The target is riboflavin kinase from Clostridia, possibly just one domain of it.

Target sequence: MKEQFSFTGRVIEGHHLGHTLGFPTANIVVTPGERVPSFGVYAAWVTLPDGSRHAAVTNLGVRPTVEEAGALWVESYLLDFSGDLYGQELTVTLCHFLRPEQRFPSVEALRQAIAKNADEARALLLGEKETPASEDP

Starting binder sequence: QPLTEEEKKALAIFREAAPKYLAEAKKNGEEPTKDGFQSFVYNYAFDTGKMKPKEKLKQLAKLLDEDLFKELMAEAKKQ

Here is the predicted structure of the unmutated complex.
């Protein structure tokens, strides 16, 4: 049986940095259970309260802040979505590990990295990169 | 500054886990990273029952920076 990790929580930080980067963001914090996946950046699904599901680039890790010590941070950058997610309860389902977290020298470098990860996520979750037309059902 | 008892426990767990993490990373063809080690330590400590989840996350965030990670990897390679 393969494991698939999902995290549910209420968005505590909205899309403010996401507007600057061109990606809506949703940050949740959770107390994990028995095991965790590798920390880093993932292709993931974000499920909204209305049941809709959106592809995302999700960062999983810990932050060295005292206010949220002992919590797992799940930060998702939603693809092809617009709207305000602050205060909504979301479920994030991790699908594919993309890379470890990195430090970037500029906002532009960060934006380019997230854009690259978004292309990877579309290919992995939506299957569009390798098949320009539908081959099989 | 003196270490708390919780910090001493966490450091001991990090040192126990480091050679095991290196072996797993090698088996999987992966380069060791701080993020990879942090998640490995979380799972290792849970499997042995040595620390509660919130305490593990707190100590990982507080203590395990890049400098300590590099020291632990170098120490584990020397055996």
């Amino acid at each position: 049986m393969k494991e698939q990790f999902s995290f549910t929580g209420r968005v505590i930080e909205g899309h403010h940095l996401g507007h600057t980067l061109g990606f809506p963001t949703a940050n949740i914090v959770v107390t994990p259970g028995e095991r965790v996946p590798s920390f880093g950046v993932y292709a993931a699904w974000v499920t909204l309260p209305d049941g809709s599901r959106h592809a995302a680039v999700t960062n999983l890790g810990v932050r060295p802040t005292v206010e949220e010590a002992g919590a797992l941070w799940v930060e998702s950058y939603l693809l092809d979505f617009s709207g305000d997610l602050y205060g909504q309860e979301l479920t994030v389902t991790l699908c594919h590990f993309l890379r470890p977290e990195q430090r970037f020298p500029s906002v532009e470098a960060l934006r380019q990295a997230i854009a690259k990860n978004a292309d990877e996520a579309r290919a992995l979750l939506l299957g569009e990169k390798e098949t320009p037309a539908s081959e099989d059902p | 500054q003196p270490l708390t008892e919780e910090e001493k426990k966490a450091l001991a767990i990090f040192r126990e886990a480091a050679p095991k993490y290196l072996a797993e990373a090698k088996k999987n063809g992966e380069e060791p990273t701080k993020d990879g080690f942090q998640s490995f330590v979380y799972n290792y400590a849970f499997d042995t029952g040595k620390m509660k989840p919130k305490e593990k996350l707190k100590q990982l965030a507080k203590l395990l920076d890049e400098d300590l990670f590099k020291e632990l990897m170098a120490e584990a390679k020397k055996q």

All structures and binding effects here are computed, not measured.

The binder's S39 rests on the target's S38 and F39 and hydrogen-bonds to the latter's backbone, while the binder's F46 lies against target E34. Is a variant with S to G at position 39 and F to V at position 46 predicted to bind more strongly?

No, it appears to bind far more weakly. V46 still meets E34, but G39 loses the hydrogen bond and only grazes the target's V36, P37 and F39. Losing the serine hydroxyl may be costly, though the paired edits cannot be judged separately.

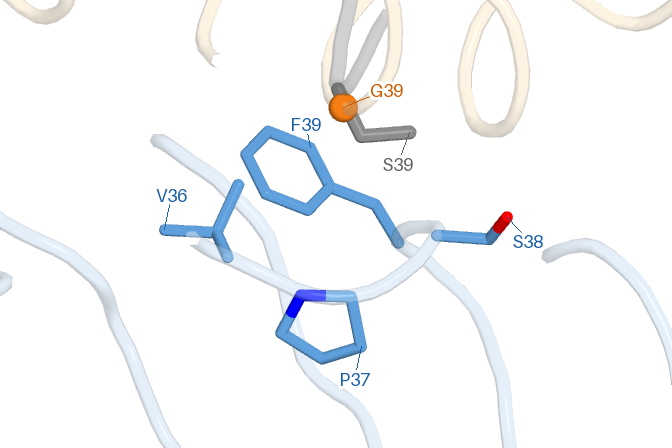
S to G at position 39 beside target V36, P37, S38 and F39, with the old side chain gray, the new one orange and target residues blue. These views use one predicted model apiece and draw its polar contacts as dashes; only those that persist from model to model count as bonds in the text.

Is binding preserved with S to W at position 39 alone, replacing the serine that bonds to the target's F39 backbone?

No, predicted binding is reduced. W39 bonds to the backbone of target V36 instead and presses on V36, P37 and S38. Binder P53 gains contacts while F46 leaves target E34, suggesting that the bulky ring shifts the binder's seating.

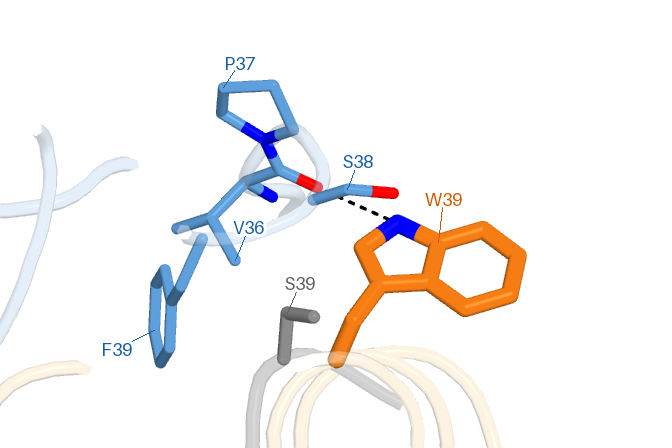
S to W at position 39, with target V36 through F39.

The binder's N43 touches target R35 and bonds to the V36 backbone, while its K54 brushes target T31 and G70. How do N to W at position 43 and K to E at position 54 alter the interaction?

The predicted interaction is greatly diminished, and no reliable binding arrangement emerges. Replacing a small bonding amide with a large ring could explain this, but the charge reversal may also contribute.

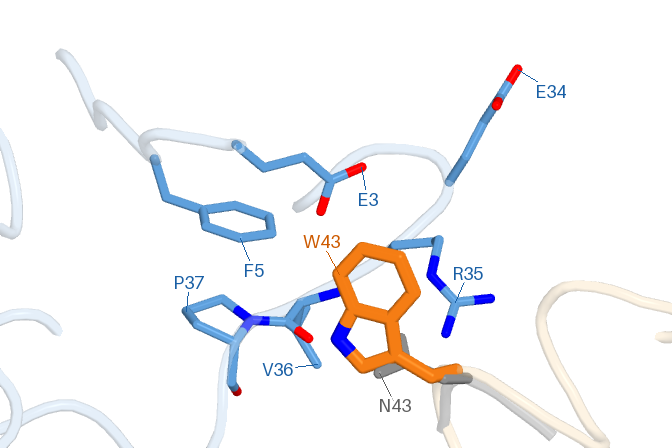
N to W at position 43, laid onto the earlier design's pose, with target E34 through P37 and nearby E3 and F5.

The binder's A61 sits against target V62. How should A to L at position 61 rank against the running best?

Far below it in predicted binding. L61 still meets V62, but binder D35 loses its contacts with target F39 and E101, and binder L57 leaves target A71. The larger side chain may lever the binder out of position.

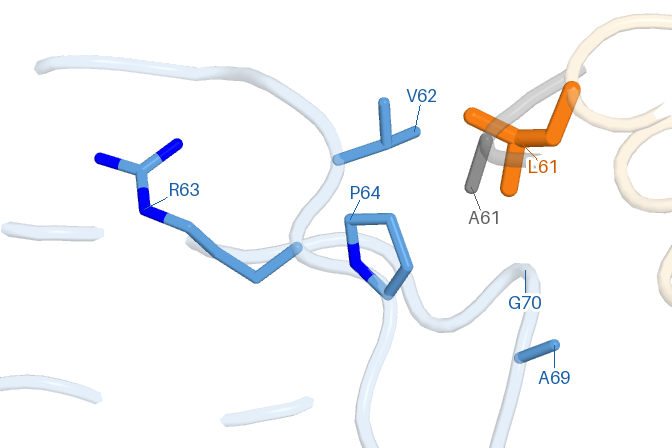
A to L at position 61, with target V62, R63, P64, A69 and G70.

Would S to P at position 39, where the binder touches the target's S38 and F39, be a step backward?

Yes, predicted binding worsens sharply, and the binder's placement becomes uncertain. Proline has no hydroxyl to offer the target's backbone and probably distorts the binder's second helix as well.

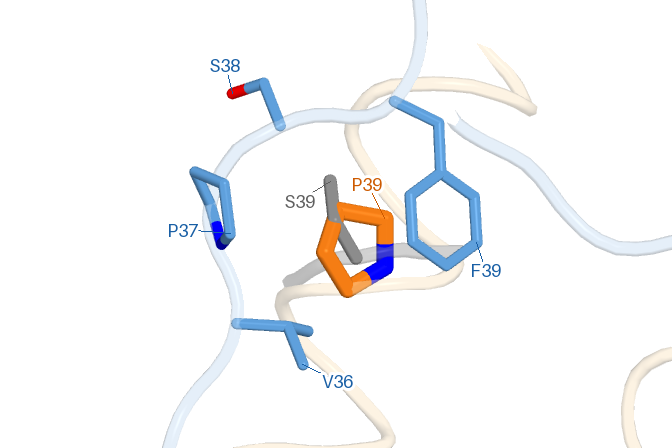
S to P at position 39, beside target V36 through F39.

L57, on the binder's third helix, nestles among target P32, V62, G70, A71 and L72. Is L to K at position 57 predicted to strengthen binding?

No, binding appears far weaker, with no dependable model of the complex. This patch is largely nonpolar and probably cannot compensate for burying a charge.

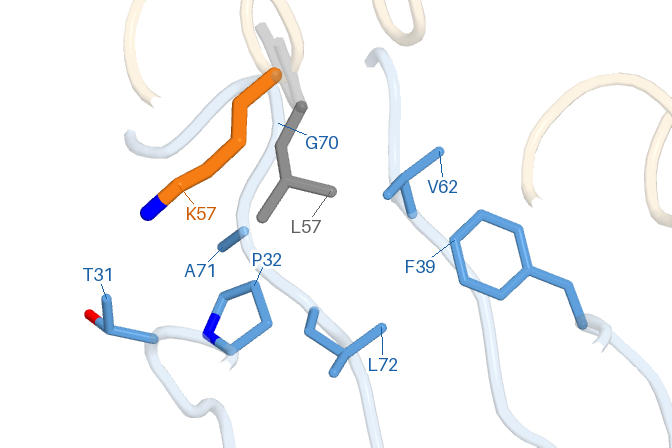
L to K at position 57, with target residues including P32, V62 and L72.

The binder's K54 skims target T31 and G70, and its A61 meets V62. Is binding preserved with K to Y at position 54 and A to L at position 61?

No, it is predicted to fall steeply, and the binder finds no settled placement. L61 was already damaging alone, so this round says little about tyrosine.

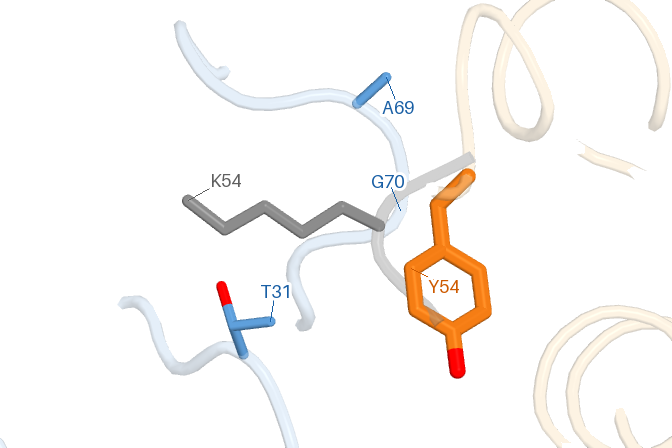
K to Y at position 54, near target T31, A69 and G70.

What do F to N at position 46 and K to Q at position 54 do to the interaction, given that the old residues lean on target E34 and graze T31 and G70, respectively?

They leave its predicted strength about the same. N46 keeps the E34 contact and adds a bond to its backbone, Q54 remains peripheral, and binder L57 loses target V62 and L72. Gains and losses may cancel, but neither the ring nor the charge seems essential. The running best is unchanged.

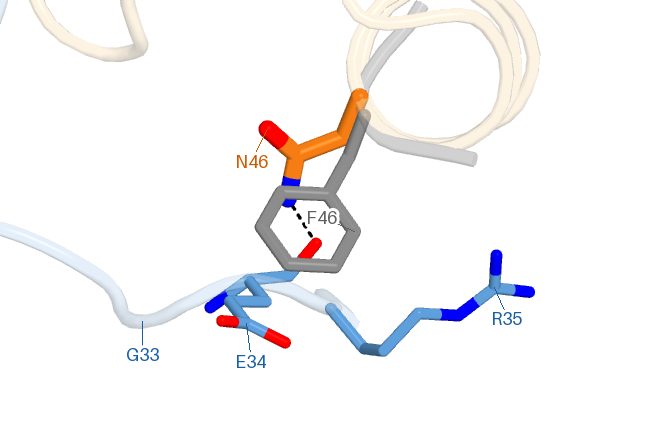
F to N at position 46, with target G33, E34 and R35.

Where should N to A at position 43 with K to L at position 54 rank, when the asparagine holds target R35 and the V36 backbone and the lysine hardly reaches the target?

Far below the running best in the predictions, with no trustworthy bound arrangement. Both variants lacking N43 fare badly, which suggests its hydrogen bond matters, although both also change position 54.

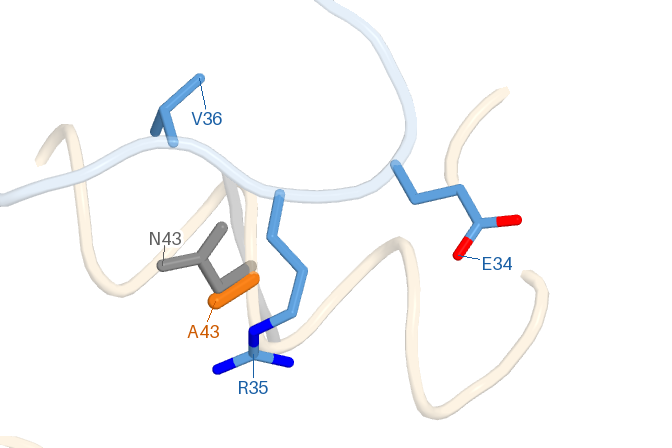
N to A at position 43, laid onto the earlier design's pose, with target E34, R35 and V36.

The binder's D35 touches target F39 and bonds to the backbone of E101, close to that residue's negative charge. Would D to S at position 35 be a step backward?

No, it is a predicted step forward and becomes the running best. S35 keeps both interactions and also rests against E101, although binder L57 slips from target L72. A neutral hydroxyl probably preserves the bond while removing repulsion between two acids.

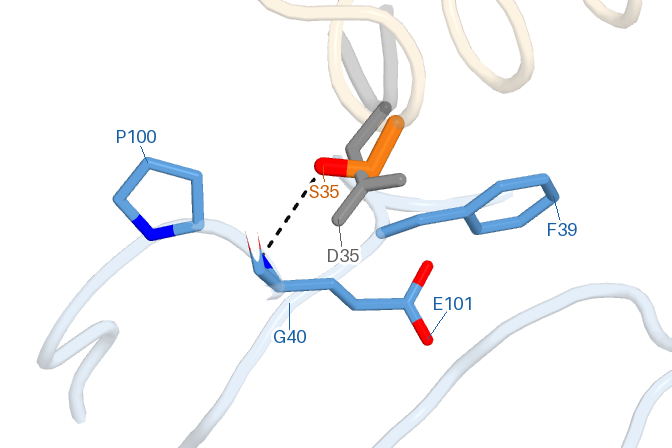
D to S at position 35, with target F39, G40, P100 and E101.

In this design, the binder's F46 lies on target E34 and R35. Is F to L at position 46 predicted to tighten binding?

No, it appears comparable and is not kept. L46 also reaches target G33, while binder Y42 moves its backbone bond from target G33 to P32 and loses R35. The contacts seem to be rearranged without net benefit.

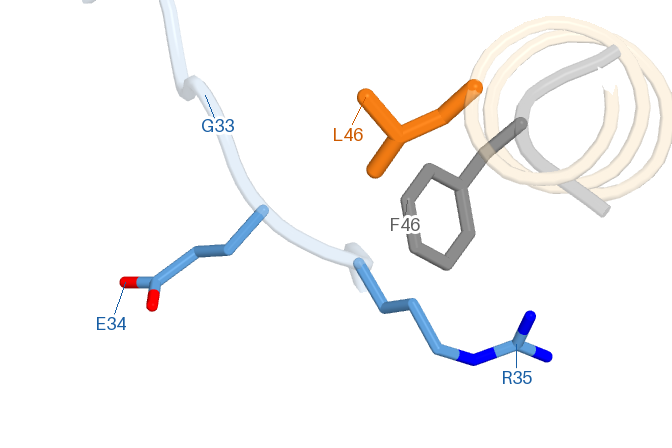
F to L at position 46, beside target G33, E34 and R35.

The binder's L60 makes only glancing contact with target V62. Is binding preserved with L to I at position 60?

It is preserved and improved in the prediction, giving a new running best. I60 hardly touches V62 either, so its own contacts do not explain the gain. Binder L57 regains target L72, perhaps through a small adjustment of the helix.

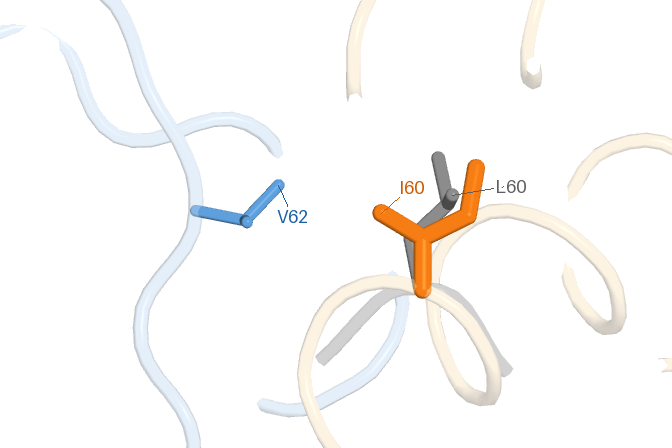
L to I at position 60, near target V62.

The binder's F46 now rests on target E34, which its K56 just brushes. How do F to L at position 46 and K to M at position 56 affect the interaction?

The predicted interaction is enhanced, and both edits join the running best. L46 spans target G33, E34 and R35, while M56 makes no lasting target contact. Binder Y42 loses R35 but gains a bond to the E34 backbone, and binder P53 settles on target P32 and G33. A closer fit to this loop may explain the gain. L46 alone was neutral in an earlier design and M56 is untested alone, so neither can take sole credit.

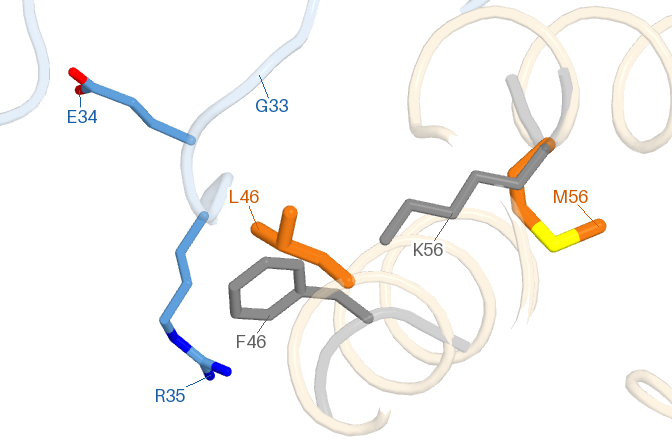
F to L at position 46 and K to M at position 56, with target G33, E34 and R35.

How should S to H at position 39 rank against the running best, whose serine still touches the target's S38 and bonds to its F39 backbone?

Far below it in modelled binding, even though H39 bonds to the backbones of target V36, P37 and S38. Binder T33 leaves target P100, binder S35 loses target F39 and its bond to E101, and binder K34 nears the like-charged target R103. The ring's local gains apparently come at the expense of the neighbouring contacts.

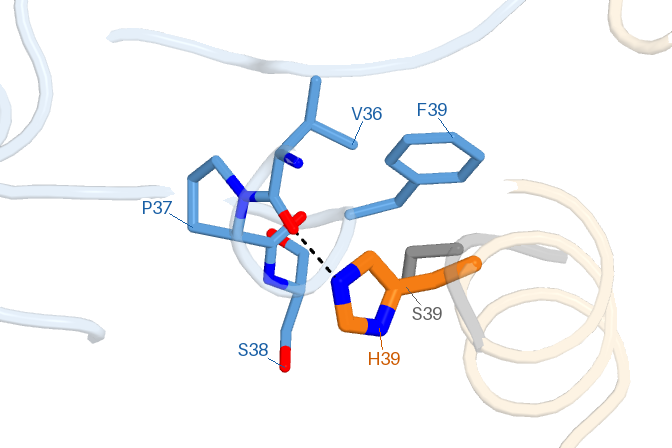
S to H at position 39, against target V36 through F39.

Would L to M at position 57, amid target P32, V62, G70, A71 and L72, set the binder back?

No, in predicted binding it is more like standing still, and leucine stays. M57 keeps P32, V62 and G70 and trades A71 and L72 for target F39. Unlike lysine, methionine is nonpolar, which probably explains why it is tolerated.

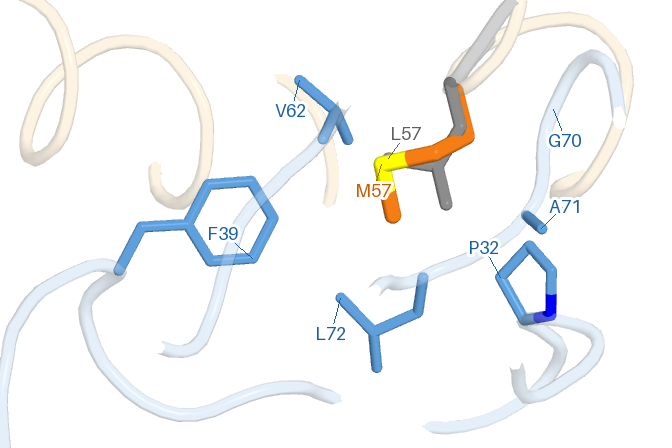
L to M at position 57, with target P32, F39, V62, G70, A71 and L72.

The binder's Y42 lies on target P32 and V36 and bonds to the G33 and E34 backbones, while its A61 meets V62. Are Y to M at position 42 and A to L at position 61 predicted to strengthen binding?

No, binding appears weaker. M42 retains only P32. L61 spreads across target V62, R63 and P64, but binder S35 loses target F39 and its bond to E101, echoing the earlier result with L61 alone. Both the lost tyrosine bonds and the added bulk may contribute.

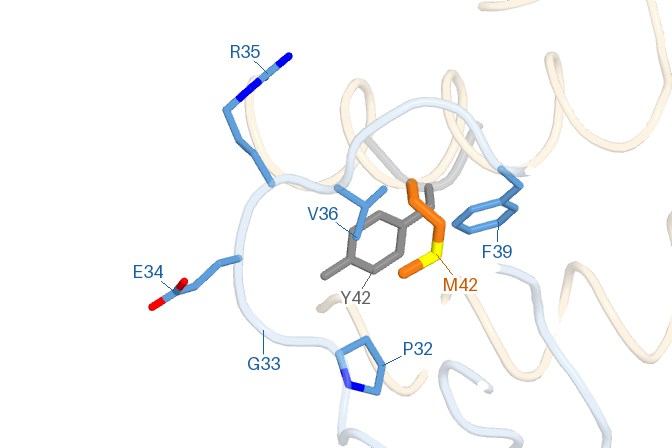
Y to M at position 42, with target P32 through V36 and F39.

The best design overall is predicted to bind far better than the start. It carries D to S at position 35, F to L at position 46, K to M at position 56 and L to I at position 60.

Final binder sequence: QPLTEEEKKALAIFREAAPKYLAEAKKNGEEPTKSGFQSFVYNYALDTGKMKPKEMLKQIAKLLDEDLFKELMAEAKKQ

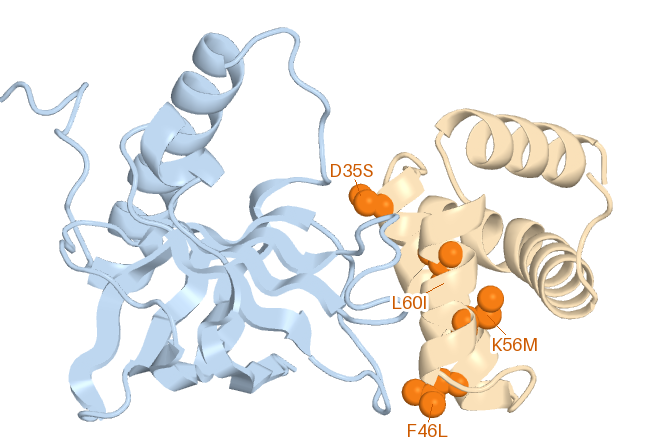
The final complex, with the target pale blue, the binder pale orange and the changed side chains as orange spheres.

What does this target want from a binder?

The predictions favor polar groups that bond to its loop backbones: a neutral serine at binder position 35 beside target E101, serine at 39 against target F39, and probably Y42 and N43 along target G33 to V36. Binder D47 pairs with target R35, though its importance is untested.

Facing the patch around target P32 and V62, they favor leucine or methionine at binder position 57, a small alanine at 61 and isoleucine at 60. Position 46 is more forgiving, with leucine favored in combination with M56.

They disfavor an acid at 35, a charge at 57, added bulk at 61, and bulky rings or proline at 39. Extra contacts at one position are a poor bargain when they loosen the rest of the interface.